Side-chain swaps in a minibinder against an archaeal zinc-ribbon protein

The target was a zinc-ribbon domain-containing protein from Candidatus Bathyarchaeota archaeon, possibly one domain of it, with the sequence: MSEKGSYISYQAIIGKQVVDMKGALIGEVGDLAFDFKKPEIILRVKTKTREEVEIPSSDVLSVEDLILLKKEVKLPRVEAEMAPPSTIQLRPPEARVPEPVPTIICPNCGARAPSRAKYCPKCGNKLK

The starting design was an 83-residue helical minibinder: SNEEREEEEKFFDKMLEIAFKMIQEYNKTSDKKRRKEIVKRSLKAIEREYRDYERRNGKNRKAERFYQKIRNFFMELLKELES

Backbone model:
């Protein structure tokens, strides 16, 4: 969408990472939508929290290896994870896993169930 | 297959090219009659592209959904022009 008589290329847009004017990584373009009131093309960007943010194509400054926006995008998240890469990005799933109630893996469907459960809450397979 | 994926992507690119060109022409005029002509012409173009794609490649739900999305966008524009 950035060139001469400009057309949008699906291949050039889907899967690209989107960065706002401050350099914050917003997410990856997963889909396109259309606003019939302006009209214009809308980027549907999936954030790392799996939320979807709609960014109007008019907010796009450039499309290269990344999509750069003309504006800052405020995400509804704790601001700490958007800080410069540092110790904050230590593997949270492994370092921060609180030791939960003991669980077992259902042999029928692979779902986690409480170790005390007689039946899998997902598929109903008898566990005990 | 690789060939089916390439044909699908070419179809998506062509559909978006038509939509984008329609938007550009639409925004170059404020005349409702001209805007209606632009949208209606573009509707025929995407229908032709979709029918040609389906004829060559058979039924593809992903392609159909994408075509319908763009078609619905054009239809909403026509509704706006009627009001």
């Amino acid at each position: 969408m950035s060139e001469k008589g400009s057309y949008i290329s699906y291949q050039a847009i889907i899967g690209k990472q989107v960065v706002d004017m401050k350099g914050a990584l917003i997410g990856e373009v997963g889909d396109l939508a259309f606003d019939f009131k302006k009209p214009e093309i809308i980027l549907r960007v999936k954030t790392k929290t799996r939320e979807e943010v709609e960014i109007p194509s008019s907010d796009v400054l450039s499309v290269e290896d990344l999509i750069l926006l003309k504006k800052e995008v405020k995400l509804p998240r704790v601001e700490a994870e958007m800080a410069p890469p540092s110790t904050i990005q230590l593997r949270p799933p492994e370092a921060r896993v609180p030791e939960p109630v003991p669980t077992i893996i259902c042999p029928n469907c692979g779902a986690r169930a409480p170790s005390r459960a007689k039946y899998c809450p997902k598929c109903g397979n008898k566990l005990k | 297959s690789n060939e089916e994926r390439e044909e699908e992507e070419k179809f998506f690119d062509k559909m978006l090219e038509i939509a984008f060109k329609m938007i550009q022409e639409y925004n170059k005029t404020s005349d409702k009659k001209r805007r209606k002509e632009i949208v209606k012409r573009s509707l025929k173009a995407i229908e032709r592209e979709y029918r040609d794609y389906e004829r060559r490649n058979g039924k593809n739900r992903k392609a159909e959904r994408f075509y319908q999305k763009i078609r619905n966008f054009f239809m909403e524009l026509l509704k706006e022009l009627e009001s």

The site comprised a loop and helix near the target's N-terminus, from Ser6 to Gln11, and the strands and connecting loop from Asp31 to Ile41. Binder helix 1 reached across both regions, while helix 3 lay mainly against the target's Phe34 and Phe36. All structures and changes in binding were computed, and none was confirmed by measurement. Each step applied a pair of swaps to the best design so far.

In the I70V and M75R variant, predicted binding was about as strong as in the starting design, which was kept. Valine, one carbon smaller than isoleucine, still rested against target Phe34, and binder position 75 made no lasting contact as either methionine or arginine.

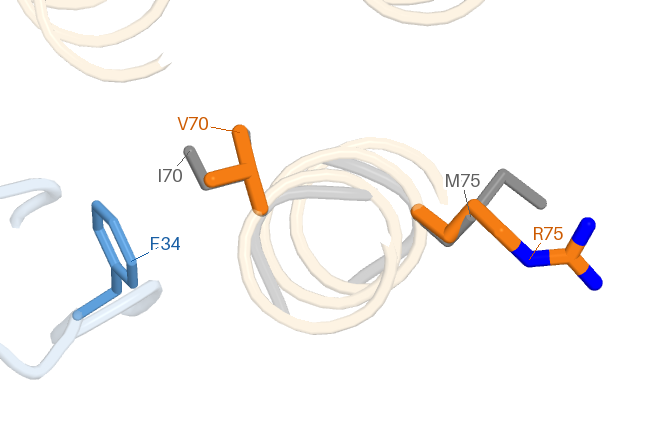
Swaps I70V and M75R with target Phe34, the old binder laid onto the new pose, showing old side chains in gray, new ones in orange and target residues in blue. These views use one predicted model apiece and draw its polar contacts as dashes; the text goes by what most predictions agree on, which may be fewer bonds.

Computationally, the binder carrying E9Q and F12W bound less favorably than the starting design. Binder Glu9 had lain against target Gln11, and binder Phe12 against target Tyr10. In the variant the pose shifted: the glutamine met target Ala12, the tryptophan found no stable partner, and binder Leu16 left target Ile8. The larger indole may have fitted poorly beside the tyrosine, although either swap could have moved the binder.

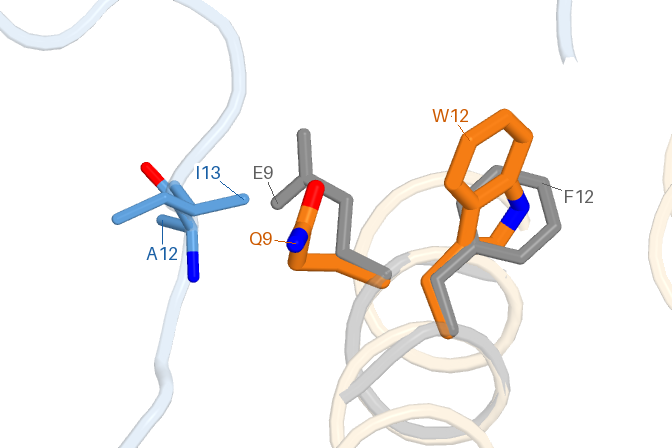
Swaps E9Q and F12W with target Ala12 and Ile13, the old binder laid onto the new pose.

Modeling suggested that, upon E17W and L77F, the binder lost a great deal of affinity. Binder Glu17 had only grazed target Ile8, whereas binder Leu77 had sat against target Phe36 and Pro39. The variant could not be placed reliably, so its contacts were unknown. Crowding by one or both new rings was a plausible cause.

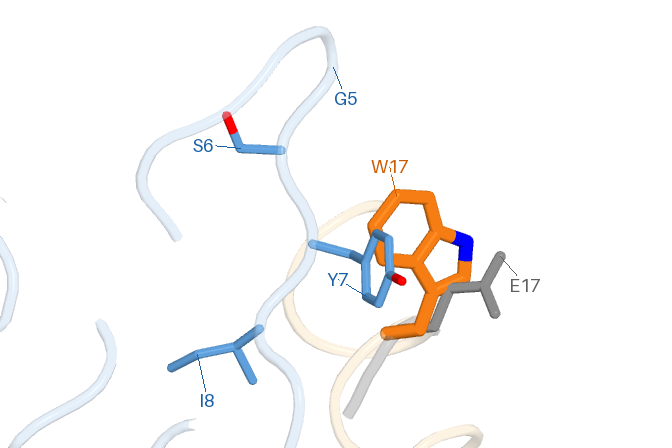
Swap E17W with target Gly5 to Ile8, the variant laid onto the earlier pose.

In the L16I and F20V variant, predicted binding was weaker than in the starting design. Isoleucine at binder position 16 kept leucine's contacts with target Tyr10 and Leu32 but lost Ile8. Binder Phe20 had covered target Ser6 and Tyr7, while valine merely brushed target Ile41. Both replacements branch close to the backbone, and they probably reached the target's N-terminal loop less well.

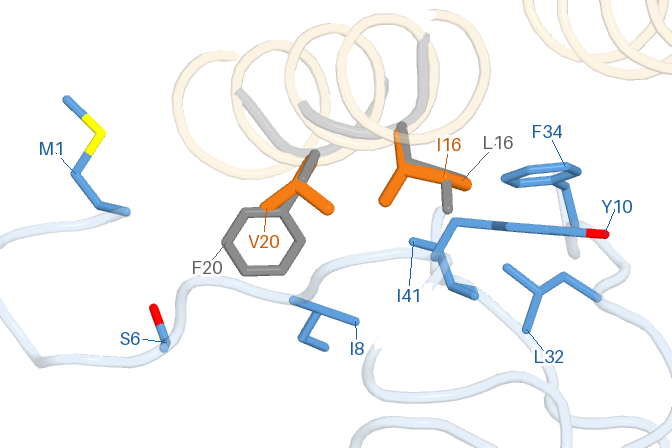
Swaps L16I and F20V with target residues including Ser6, Ile8, Tyr10, Leu32 and Ile41.

The binder carrying K10Q and F66H was computed to bind less favorably than the starting design. Binder Phe66, on helix 3, had leaned on target Tyr10, a contact that the smaller, more polar histidine did not hold. Binder position 10 lost a faint contact with target Gln11, and binder Leu16 parted from target Ile8. Reduced hydrophobic cover of the tyrosine seemed the likeliest explanation, though the swaps were not separated.

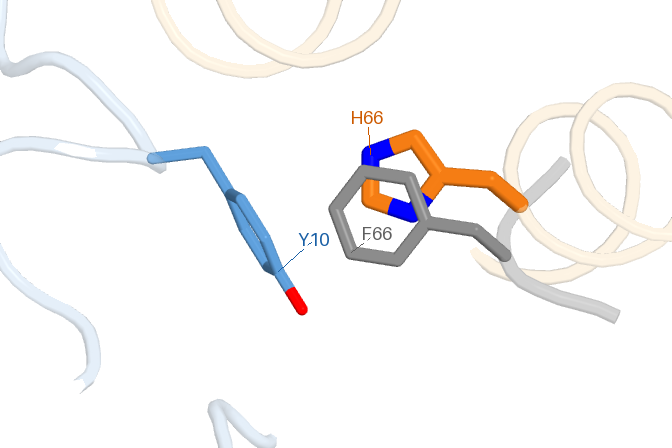
Swap F66H with target Tyr10.

Upon F12W and I23W, modeling indicated a large loss of affinity. Binder Phe12 had met target Tyr10, and binder Ile23 had fitted against target Pro39, Glu40 and Ile41. No dependable pose emerged for the variant. Two bulky indoles on the contact face of helix 1 may have kept it from settling onto the target.

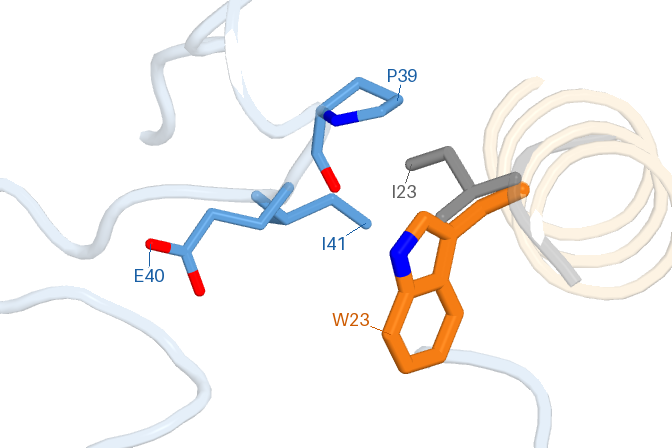
Swap I23W with target Pro39, Glu40 and Ile41, the variant laid onto the earlier pose.

In the F20M and K69R variant, predicted binding roughly matched that of the starting design, which remained the best so far. Methionine touched target Tyr7, Ile8 and Ile41, where phenylalanine had touched Ser6 and Tyr7. Arginine preserved lysine's salt bridge to target Asp31 and its hydrogen bond to the backbone of target Leu32, but not its contact with target Phe34. Elsewhere, binder Asn27 gained a hydrogen bond to the backbone of target Pro39, while binder Ile23 and Phe73 lost some packing. These changes appeared to balance.

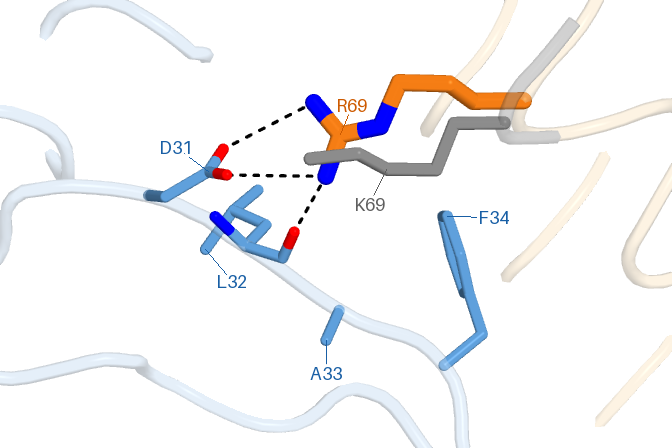
Swap K69R with target Asp31 to Phe34.

Computationally, the binder carrying D13S and E17Q compared unfavorably with the starting design. Binder Asp13 had formed hydrogen bonds to the backbone of target Tyr10 and Gln11 and to the latter's side chain. Serine kept the Tyr10 bond and added one to target Ser9, but no longer held Gln11, while binder position 17 still only skimmed target Ile8. A carboxylate suits the exposed amides at the start of a helix, which may explain why a short, neutral serine was a poor substitute.

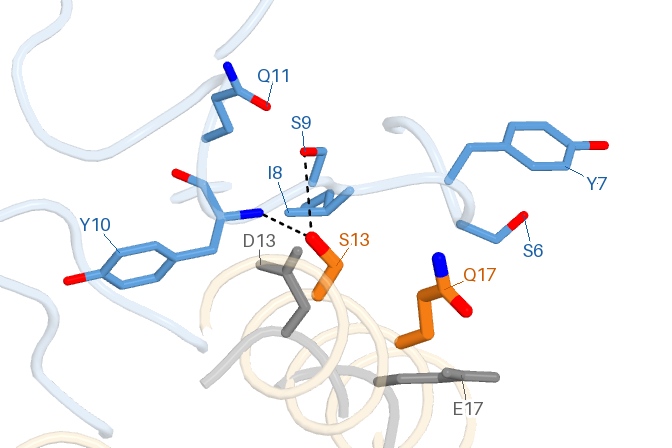
Swaps D13S and E17Q with target Ser6 to Gln11.

Modeling suggested that L16F with E80R cost the binder affinity. Phenylalanine retained leucine's contacts with target Tyr10 and Leu32 and exchanged Ile8 for Ser9, Ile13 and Ile41. Arginine lay on target Phe36, as glutamate had. Helix 1 gained further contacts, but binder Lys69 lost its hold on target Asp31, Leu32 and Phe34. The larger ring may have altered how the helices sat, and a wider spread of contacts did not bring a better prediction.

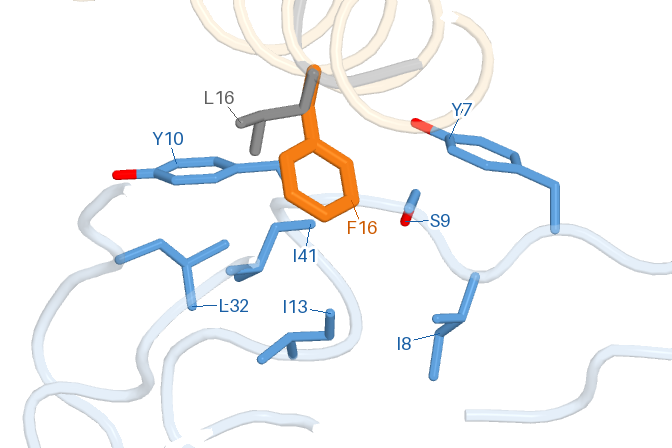
Swap L16F with target Tyr7 to Tyr10, Ile13, Leu32 and Ile41, the old binder laid onto the new pose.

In the E9N and E76M variant, predicted binding was stronger than in the starting design, and both swaps were carried forward. Asparagine added a hydrogen bond to target Gln11, which glutamate had simply rested against. Methionine kept the contact with target Phe36 and also reached target Ile88, putting a nonpolar side chain in place of a charge beside hydrophobic partners. Either swap could have helped. Binder Ala19 and Ile23 also met target Phe34, and binder Asn27 bonded to the backbone of target Pro39. The gain came even though binder Ile23 left target Ile41 and binder Lys69 lost its salt bridge and hydrogen bond, so the loss of those bonds alone was unlikely to explain the preceding step.

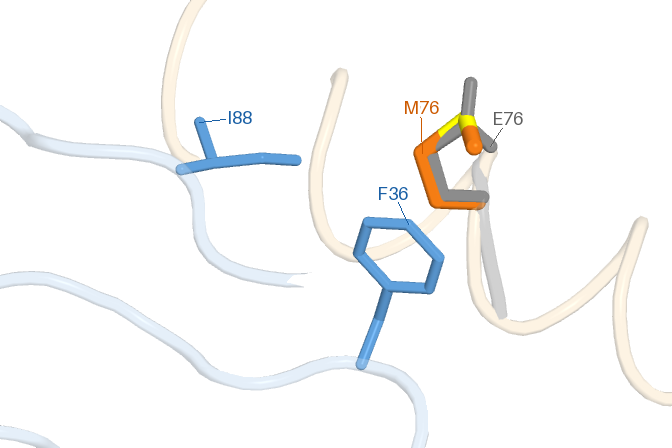
Swap E76M with target Phe36 and Ile88, the old binder laid onto the new pose.

Computationally, the binder carrying F20M and I23H bound far less favorably than this new best design. Binder Phe20 had been lying against target Ile8 and Ile41, and binder Ile23 against target Phe34, Pro39 and Glu40, but the variant had no trustworthy placement. Because F20M had been tolerated earlier, suspicion fell on histidine. Like tryptophan before it, it put a rigid ring where a compact aliphatic side chain had fitted.

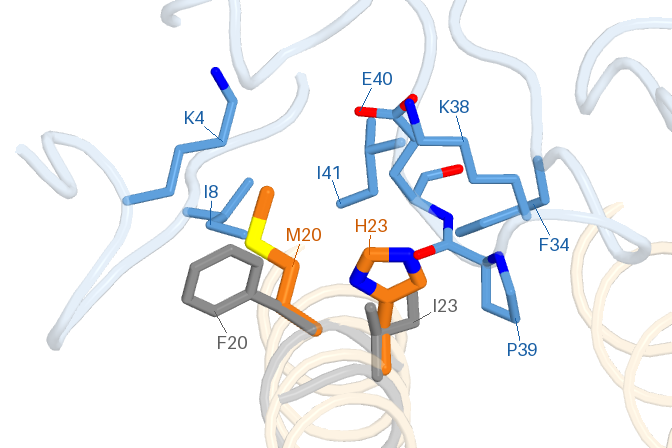
Swaps I23H and F20M with target residues including Ile8, Phe34 and Pro39 to Ile41, the variant laid onto the earlier pose.

Modeling suggested that, upon F12L and L78I, the binder gained a great deal of affinity, and this variant became the best design so far. Binder Phe12 had by then only a glancing contact with target Tyr10 and Gln11, whereas leucine settled against Tyr10. Binder Asp13 gained a bond to the backbone of target Gln11, binder Leu16 reached target Phe34, and binder Phe66 reached target Leu32, although binder Asp13 and Ile23 gave up some packing. The smaller leucine may have let helix 1 seat more closely. Binder position 78 had no persistent target contact before or after, but an indirect contribution through helix 3 could not be excluded.

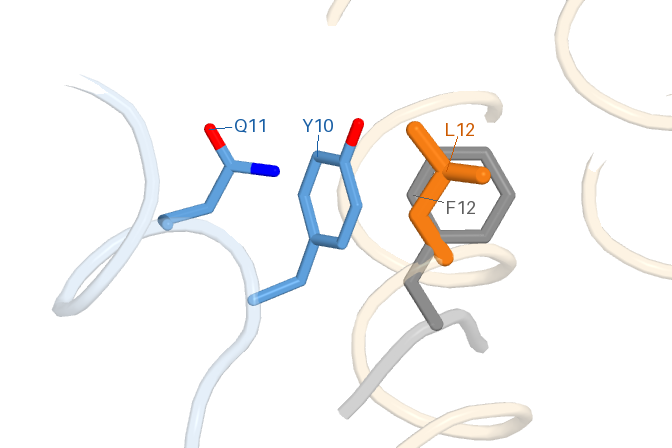
Swap F12L with target Tyr10 and Gln11.

In the F20M and K36M variant, predicted binding was about as strong as in the best design so far, and the swaps were not kept. Binder Phe20 now spanned target Met1, Gly5, Tyr7, Ile8 and Ile41, and methionine lost Met1 and Gly5. Binder Asp13 also lost its bond to target Ser9, and binder Leu16 left target Ile8. New contacts from binder Lys21 and Gln24 to target Tyr7 perhaps compensated. Binder position 36, on helix 2, stayed out of the interface.

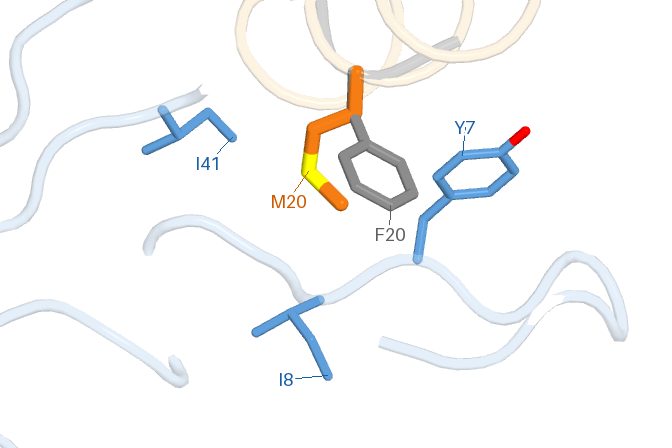
Swap F20M with target Tyr7, Ile8 and Ile41, the old binder laid onto the new pose.

The binder carrying F20M and K40R was computed to bind comparably to the best design so far, which was retained. Of phenylalanine's partners, methionine kept only target Tyr7 and Ile41, and binder Leu16 also lost some packing, while binder Lys21 again met target Tyr7. Neither lysine nor arginine at binder position 40 engaged the target. The contacts did not show why the thinner packing had so little effect.

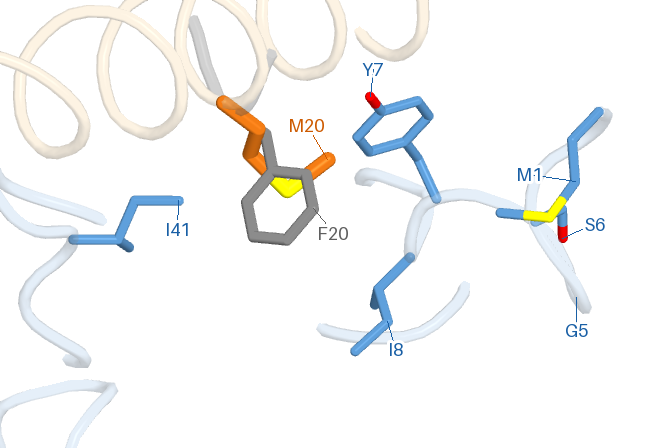
Swap F20M with target Met1, Gly5 to Ile8 and Ile41.

Upon E7A and Q24A, the binder was predicted to lose affinity. Binder position 7 had no regular partner in either form, and binder Gln24 had made only a marginal contact with target Gly5, which alanine lacked. These direct contacts explained little. The effect may have been indirect, since binder Leu16 and Ala19 left target Phe34 and binder Asn27 lost its bond to target Pro39, despite some added packing by binder Asp13 and Phe73.

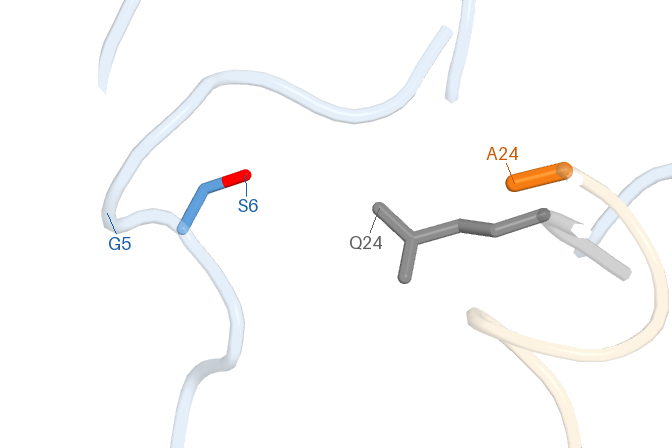
Swap Q24A with target Gly5 and Ser6.

In the E7A and F20M variant, modeled binding was about level with the best design so far, which stayed unchanged. Methionine again held target Tyr7, Ile8 and Ile41 without reaching Met1 or Gly5, and binder Ala7 remained outside the interface. The tolerance of E7A here pointed to Q24A as the likelier cause of the preceding loss.

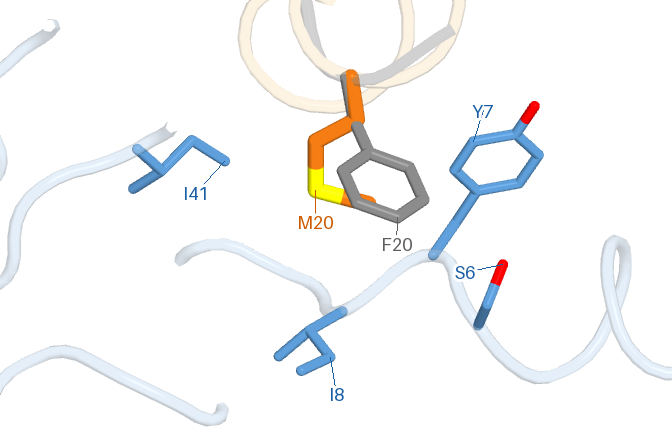
Swap F20M with target Ser6, Tyr7, Ile8 and Ile41, the old binder laid onto the new pose.

Computationally, the binder carrying F20M and M75R bound comparably to the best design so far and did not replace it. Methionine kept the same partners as in the preceding step, and binder position 75 still did not engage the target. A long, flexible hydrophobic side chain thus seemed able to stand in for the ring at position 20 without improving on it.

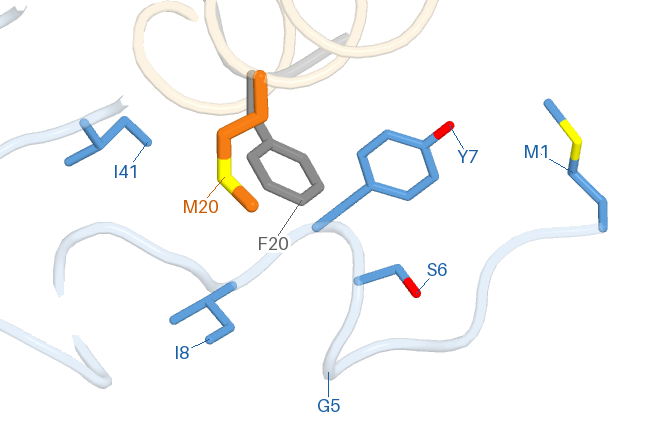
Swap F20M with target Met1, Gly5 to Ile8 and Ile41.

Modeling suggested that, upon K21R and M75R, the binder retained its affinity, and neither swap was adopted. Arginine at binder position 21 kept lysine's charge and its slight contact with target Ser6, while binder position 75 again had no target partner.

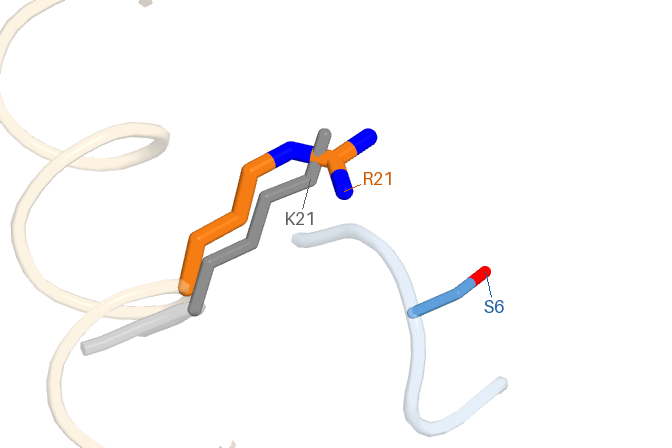
Swap K21R with target Ser6.

The best design overall carried E9N, F12L, E76M and L78I. It was predicted to bind far better than the starting design, and its interface was modeled with confidence. Its sequence was: SNEEREEENKFLDKMLEIAFKMIQEYNKTSDKKRRKEIVKRSLKAIEREYRDYERRNGKNRKAERFYQKIRNFFMMLIKELES

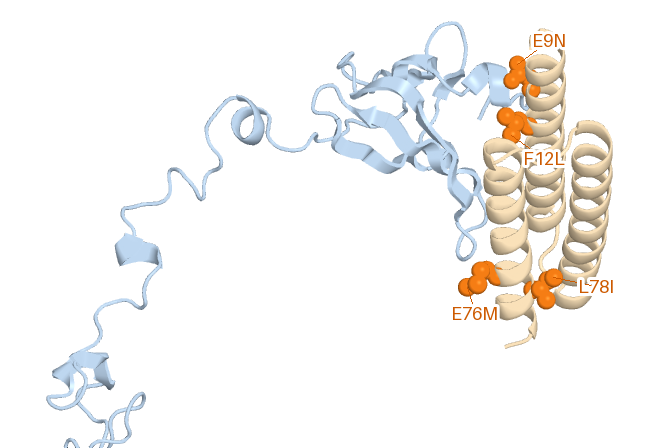
The final complex, with the target in pale blue, the binder in pale orange and the side chains that differ from the start as orange spheres.

Taken together, the predictions favored a hydrophobic face over target Ile8, Tyr10, Leu32, Phe34 and Phe36, bordered by polar contacts, although the paired swaps left the role of each position an inference. On binder helix 1 they favored leucine at 12 and 16, phenylalanine or methionine at 20, and isoleucine at 23. On binder helix 3 they favored Phe66 against target Tyr10, isoleucine or valine at 70 against target Phe34, and binder Phe73, Met76 and Leu77 around target Phe36. At the polar border, binder Asn9 bonded to target Gln11, binder Asp13 to the backbone of target Tyr10 and Gln11, and binder Asn27 to the backbone of target Pro39. Lysine or arginine suited binder position 69, whose salt bridge to target Asp31 was present again in the final design.

Swaps away from the interface, at binder positions 7, 36, 40 and 75, appeared to matter little. The predictions argued against shortening binder Asp13 or Gln24, reducing position 20 to valine, or making position 66 polar. Above all, they disfavored new or larger rings on the contact face: each of the largest predicted losses included an aromatic replacement for binder Ile23 or Leu77.